# Engineering a nanobody against the melibiose operon regulatory protein

The target is the melibiose operon regulatory protein from Bacillota.

Target sequence: MSVGHCGRLFMQVLQTTPYEYLINYRIKKSLELLGKEKTTISQIALEVGFNDVSHFIQSFKKRMSITPKQYQKQLFSHQNNIQDI

Starting nanobody, numbered sequentially: QVQLVESGGALVQPGGSLRLSCAASGFTLRDSIARWYRQAPGKEREWVAGMISLSGFTSYEDSVKGRFTISRDDARNTVYLQMNSLKPEDTAVYYCNVLTPRSYWGQGTQVTVSS

In silico complex, binder last:
Amino acid sequence: MSVGHCGRLFMQVLQTTPYEYLINYRIKKSLELLGKEKTTISQIALEVGFNDVSHFIQSFKKRMSITPKQYQKQLFSHQNNIQDI
Amino acid sequence: QVQLVESGGALVQPGGSLRLSCAASGFTLRDSIARWYRQAPGKEREWVAGMISLSGFTSYEDSVKGRFTISRDDARNTVYLQMNSLKPEDTAVYYCNVLTPRSYWGQGTQVTVSS
Repeated sequence: MSVGHCGRLFMQVLQTTPYEYLINYRIKKSLELLGKEKTTISQIALEVGFNDVSHFIQSFKKRMSITPKQYQKQLFSHQNNIQDI
Repeated sequence: QVQLVESGGALVQPGGSLRLSCAASGFTLRDSIARWYRQAPGKEREWVAGMISLSGFTSYEDSVKGRFTISRDDARNTVYLQMNSLKPEDTAVYYCNVLTPRSYWGQGTQVTVSS
């Protein structure tokens, strides 16, 4: 019988806990809004379900290794804001 | 069964090149965020490169910019890491991670850069 206890202990930060799944989902939803809307980072954070903009930014950076603002700027500089963004 | 399998790790000389592969099965990479991490002996696992499927956005850790390129082949459902101008400090186990919003990890592939 594989009780999996050693594997589960090494997987304490389970690849996807329910909380991490929720945060990951919210971060993925924010990618759509960051690429399509002219709304502020604060508005996007609230829209996808964060109560705290700082938590959104930190959670985004943890998963993306850049801030939501940096991501947004690079997307729009590639599209049609290459002039001086 | 969902699975990520890395391959392509090898022993190479400084200045050499390698291409790592991360093949996904049981889900599509189409709506994912792909990331490569590495862990050198005695060090913490560190992020190396990332790609956002939705926008094609790529990003790199400073020490690998200009040398490493992350890419994706949707037909093969595979993420790649092309590593050029390899240095001894690039020696590590390289791990693929994909976020869908579930987080999946591969088993790792060993890259050794040594004369």

All structures and binding effects described here are computed predictions, not experimental findings.

## Round 1: S55->G + S103->R

With S55->G + S103->R, the binder is predicted to grip the target worse. In the starting design, S55 in CDR2 hydrogen-bonds to target Y71, and the backbone of S103 in CDR3 bonds to target T16. Glycine removes a hydroxyl, while arginine adds bulk and charge. The variant cannot be placed reliably, and either swap could be responsible.

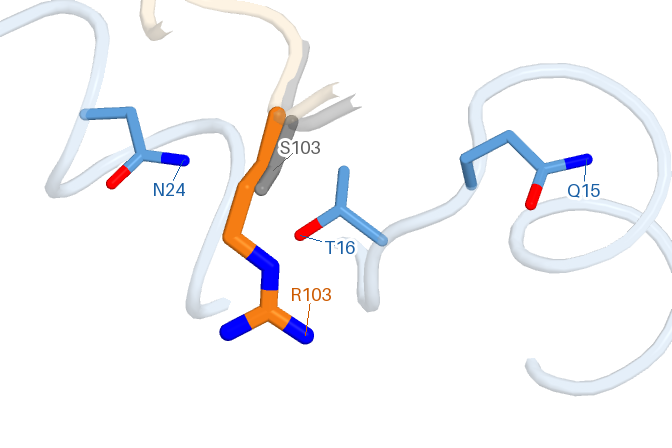
S103->R near target Q15, T16 and N24, with the old side chain gray, the new one orange and target residues blue. Dashes in these pictures mark polar contacts in a single prediction; some don't hold up in repeat predictions, and the text doesn't count them.

## Round 2: I33->L + I52->Y + P101->K

According to the prediction, I33->L + I52->Y + P101->K decreases binding. Binder I33 and I52 share a hydrophobic patch at target L31 and M64, while P101 rests against target Y21, N24, Y25 and K28. Reshaping both regions may spoil the fit, though no dependable pose shows how.

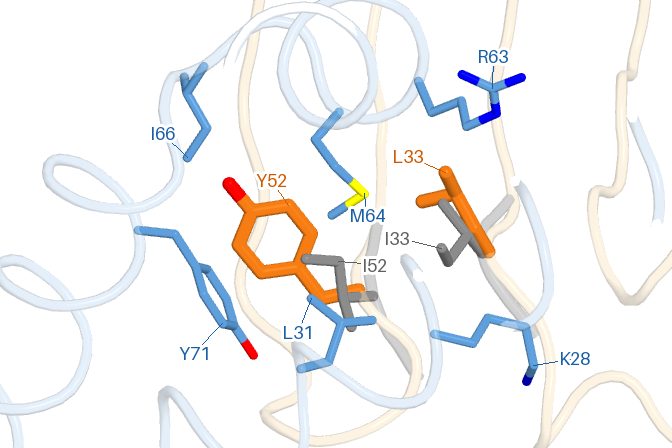
I52->Y + I33->L, overlaid on the earlier pose, near target L31, M64 and Y71.

## Round 3: D31->E + L99->D + T100->D

With D31->E + L99->D + T100->D, the modelled association seems to deteriorate, and the pose becomes uncertain. Originally, binder D31 makes a backbone hydrogen bond to target K28, T100 grazes that lysine, and L99 packs against target N24 and R63. Despite these basic neighbours, added negative charge may not repay the loss of leucine's packing.

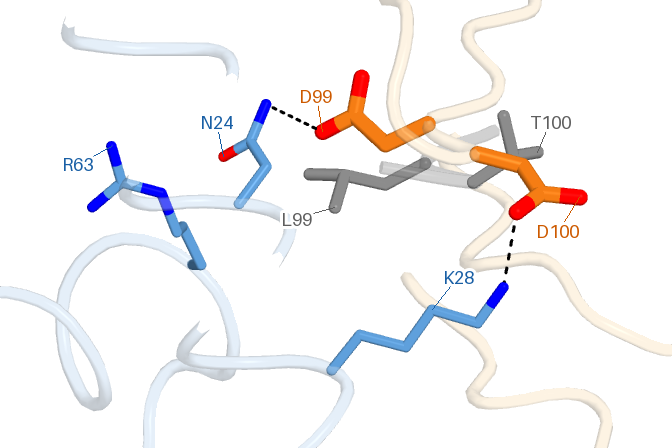
L99->D + T100->D beside target N24, K28 and R63.

## Round 4: L99->V

What L99->V does is reduce predicted binding. Valine remains hydrophobic but is shorter, so it may fail to reach target N24 and R63 as leucine does. Without a reliable pose, this remains an inference.

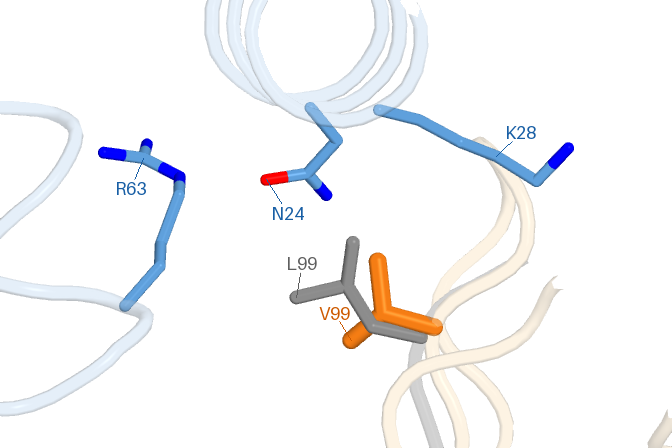
L99->V beside target N24, K28 and R63.

## Round 5: I33->V + R102->Y

In predicted binding, the I33->V + R102->Y variant is improved. The smaller V33 in CDR1 keeps its contact with target M64 but gives up target L31. Binder Y102 lies against target Y21, as arginine did, and pairing two aromatic rings may suit this spot. Neither swap can be credited alone, and both enter the best design so far.

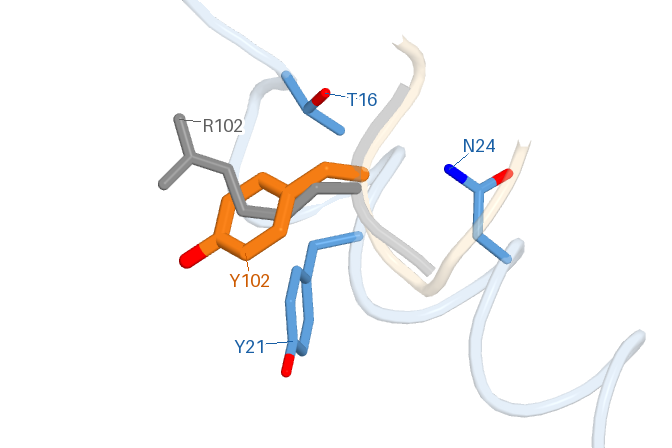
R102->Y near target T16, Y21 and N24.

## Round 6: Y102->G

With Y102->G, the binder is expected to grip the target about the same. Ring packing against target Y21 disappears, but binder S103 trades its bond to target T16 for a backbone-to-backbone bond with target L14, which binder Y104 now also contacts. This rearrangement may offset the loss. Y102 stays.

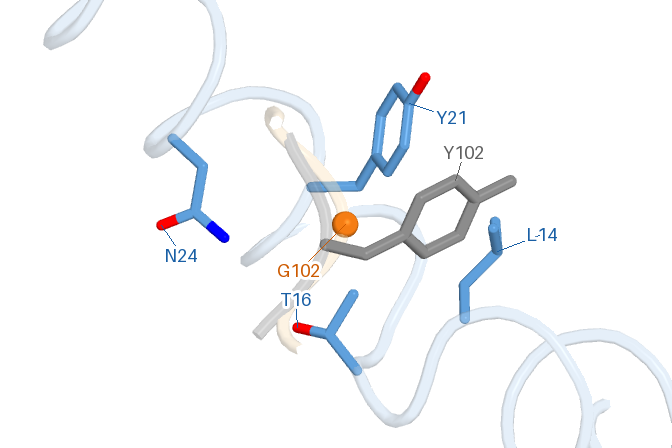
Y102->G near target L14, T16, Y21 and N24.

## Round 7: L54->N + P101->R + Y102->M

According to the prediction, L54->N + P101->R + Y102->M sharply decreases binding. In the best design so far, L54 meets target L31 and E32, P101 and Y102 meet target Y21, and the P101 backbone bonds to target N24. No credible pose emerges for the variant. Lost nonpolar packing and a more flexible CDR3 are both plausible causes.

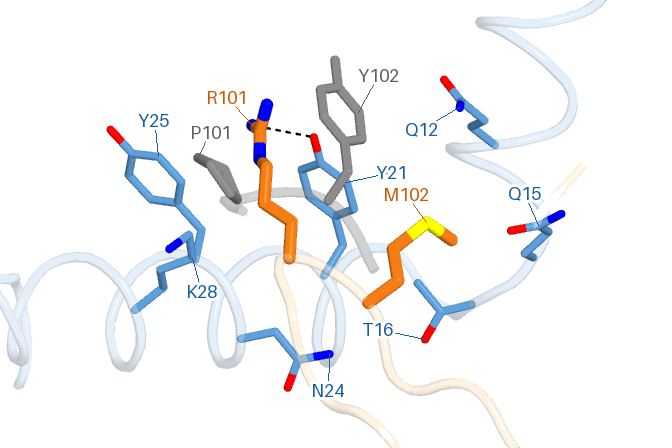
P101->R + Y102->M near target Y21, N24, Y25 and K28.

## Round 8: F57->L + P101->F

With F57->L + P101->F, the computed association seems to deteriorate greatly. Binder F57 spans target I66, Y71 and Q74, a surface leucine may cover poorly. Phenylalanine at 101 replaces a compact, rigid residue beside target Y21 with a bulky one. The new contacts are uncertain, and the two effects cannot be separated.

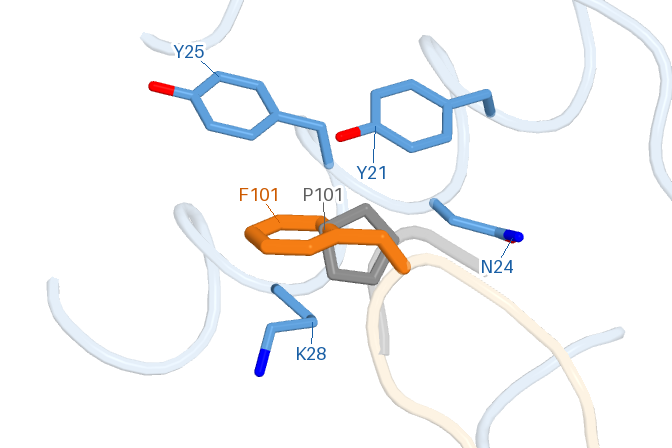
P101->F near target Y21, N24, Y25 and K28.

## Round 9: L54->T

The effect of L54->T is to reduce predicted binding. Leucine in CDR2 reaches L31 and E32 on a target helix, whereas threonine makes no lasting contact. This single swap suggests that the position needs a longer nonpolar side chain.

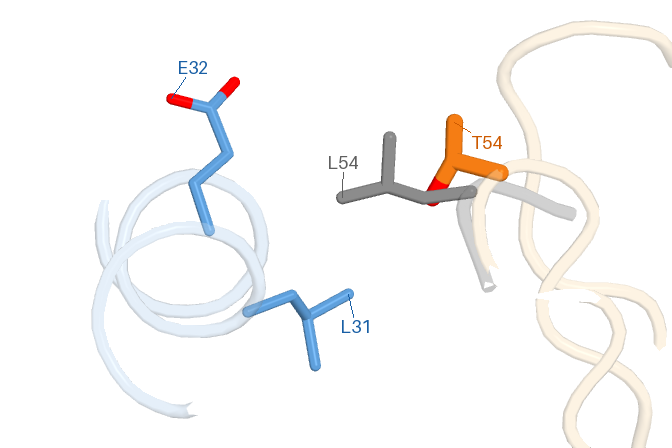
L54->T beside target L31 and E32.

## Round 10: F57->G + S59->W + Y102->F

In modelled binding, the F57->G + S59->W + Y102->F variant is severely impaired. Glycine removes the ring that covers target I66, Y71 and Q74, tryptophan adds bulk where serine only brushes target M64, and binder position 102 loses a hydroxyl. The first two changes are chemically more drastic, but no trustworthy pose identifies the cause.

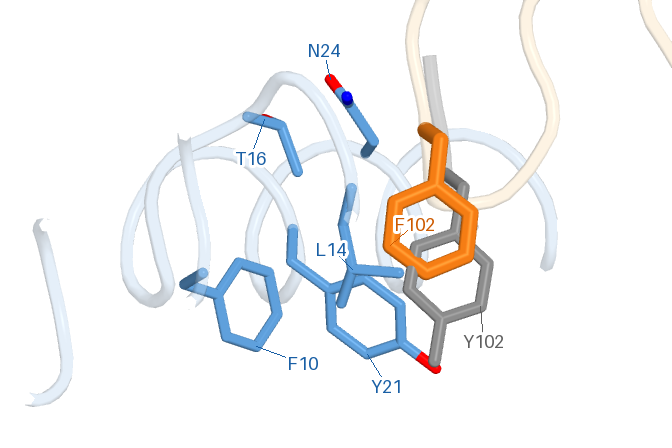
Y102->F near target L14, T16 and Y21.

## Round 11: R30->S

With R30->S, the binder's predicted grip stays about the same. Neither side chain holds a steady contact with the target. Neighbouring binder D31 gains a salt bridge to target K28, without evident net benefit, and R30 stays.

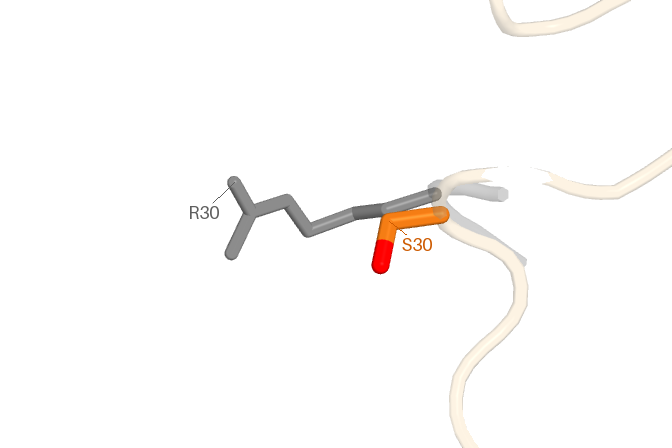
R30->S, with no target residue close enough to draw.

## Round 12: L54->T + L99->I

According to the prediction, L54->T + L99->I decreases binding. Threonine again loses target L31 and E32, while isoleucine preserves packing against target N24 and R63. Binder R35 gains a hydrogen bond to the backbone of target K62. Round 9 makes L54->T the likelier cause.

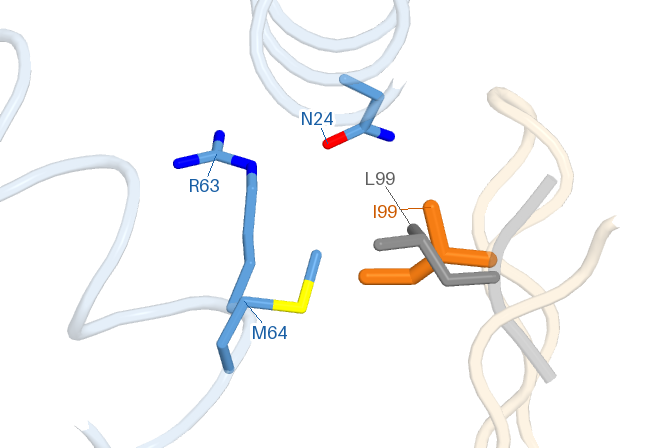
L99->I beside target N24, R63 and M64.

## Round 13: L54->G + Y102->D + S103->D

With L54->G + Y102->D + S103->D, the modelled association seems to deteriorate sharply, leaving no reliable pose. The swaps remove side chains that cover target L31, E32 and Y21. They also put adjacent negative charges in the stretch that meets target Y21 and T16, where shedding water could be costly.

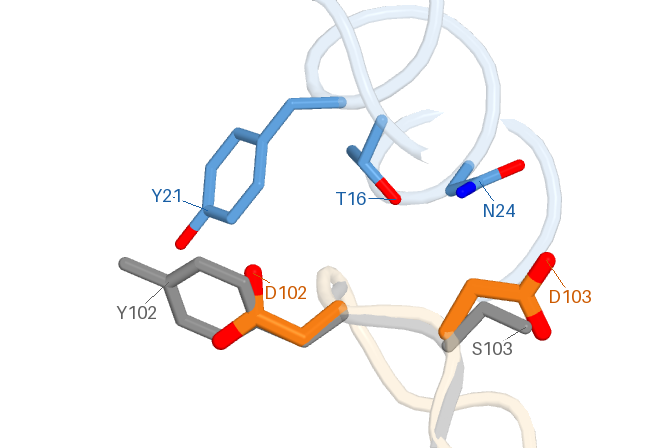
Y102->D + S103->D near target T16, Y21 and N24.

## Round 14: D31->A + S59->T

What D31->A + S59->T does is reduce expected binding. Binder position 31 loses its backbone hydrogen bond to target K28, and T59 only skims target M64 and I66. The pose also shifts, so the cause may extend beyond these two sites.

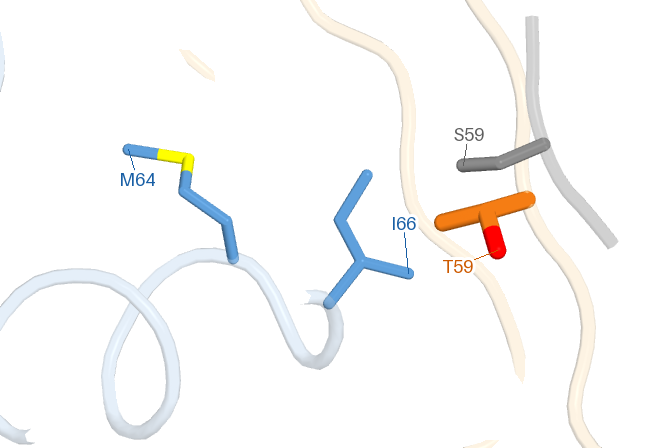
S59->T beside target M64 and I66.

## Round 15: S53->L + S59->T + L99->I

In predicted binding, the S53->L + S59->T + L99->I variant is improved. Here T59, a methyl group larger than serine, packs against target I66. Binder I99 retains target N24 and R63, and neighbouring T100 gains a backbone hydrogen bond to target K28. Binder L53 makes no persistent contact, so its role is unexplained. All three swaps join the best design so far, their individual contributions unknown.

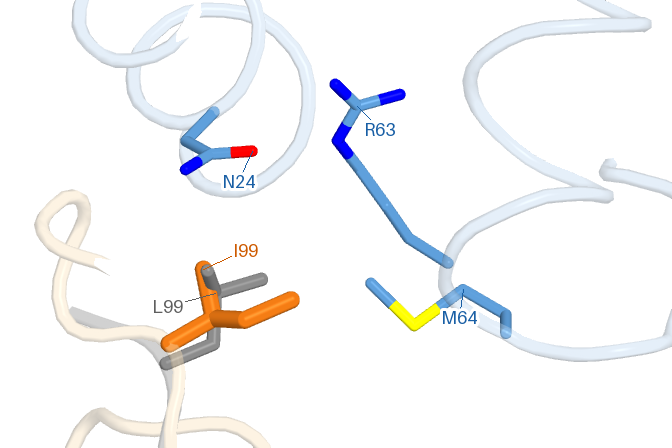
L99->I near target N24, R63 and M64.

## Round 16: D31->A

With D31->A, the binder is predicted to grip the target far better. Alanine gives up the backbone bond to target K28 and makes no steady contact itself. However, binder S32 now rests against that lysine, and framework W47 gains a hydrogen bond to target S65, suggesting an indirect benefit. The contrast with round 14 suggests that the effect depends on the surrounding sequence. The swap is kept.

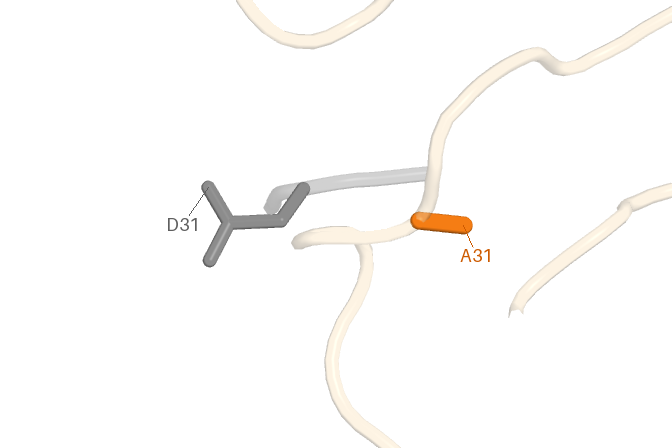
D31->A, with the old binder overlaid on the new pose and no target residue close enough to draw.

## Round 17: S32->I + V33->K

According to the prediction, S32->I + V33->K greatly decreases binding. Isoleucine may crowd target K28 where serine fits, and lysine brings a charge to valine's nonpolar contact with target M64. The variant's placement is too uncertain to confirm either explanation.

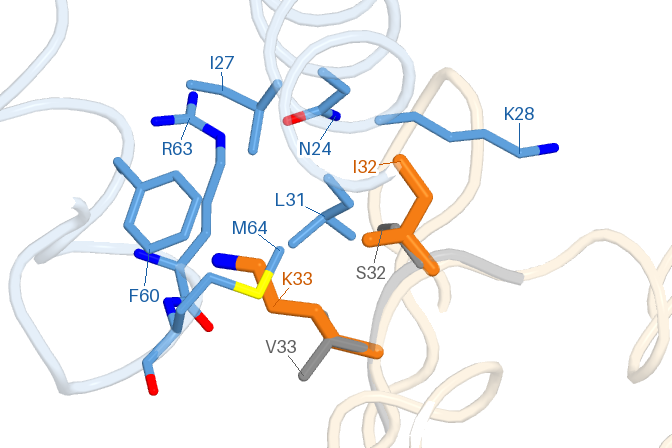
S32->I + V33->K, overlaid on the earlier pose, near target K28, L31 and M64.

## What this target wants from a binder

The best design overall comes from round 16 and is predicted to bind far better than the start, with a confidently modelled interface. It carries D31->A + I33->V + S53->L + S59->T + L99->I + R102->Y.

Final sequence: QVQLVESGGALVQPGGSLRLSCAASGFTLRASVARWYRQAPGKEREWVAGMILLSGFTTYEDSVKGRFTISRDDARNTVYLQMNSLKPEDTAVYYCNVITPYSYWGQGTQVTVSS

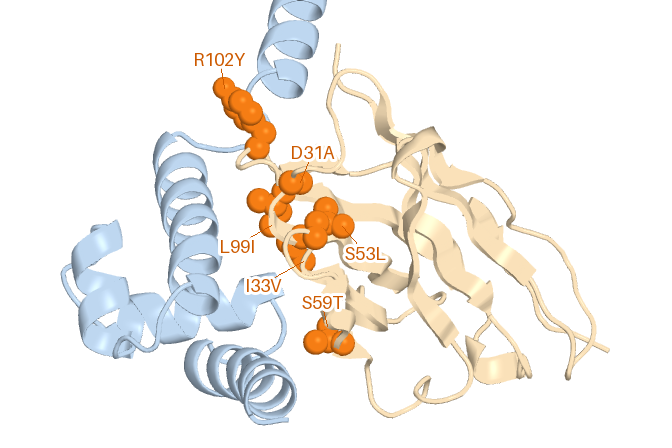
The final complex, with the target pale blue, the binder pale orange and side chains changed from the start as orange spheres.

The predictions favor a nonpolar binder surface built from V33, I52, L54 and aromatic F57, which together cover target L31, M64, I66 and Y71. Hydrogen bonds supplement it, from binder S55 to target Y71, W47 to target S65, and R35 to the backbone of target K62 and R63.

In CDR3, they favor isoleucine or leucine at 99 against target N24 and R63, and proline at 101 against target Y21, N24 and Y25. The backbones of binder T100, P101 and S103 bond to target K28, N24 and T16, respectively. Tyrosine suits position 102, although glycine does about as well. In CDR1, they favor alanine at 31 once the round 15 swaps are present, with a small serine at 32 against target K28.

The clearest changes to avoid are shortening the nonpolar side chains at 54 and 99. Replacing P101 or F57, or adding charge at 33, 99, 100 or 103, is also disfavored, though that evidence comes only from combined swaps.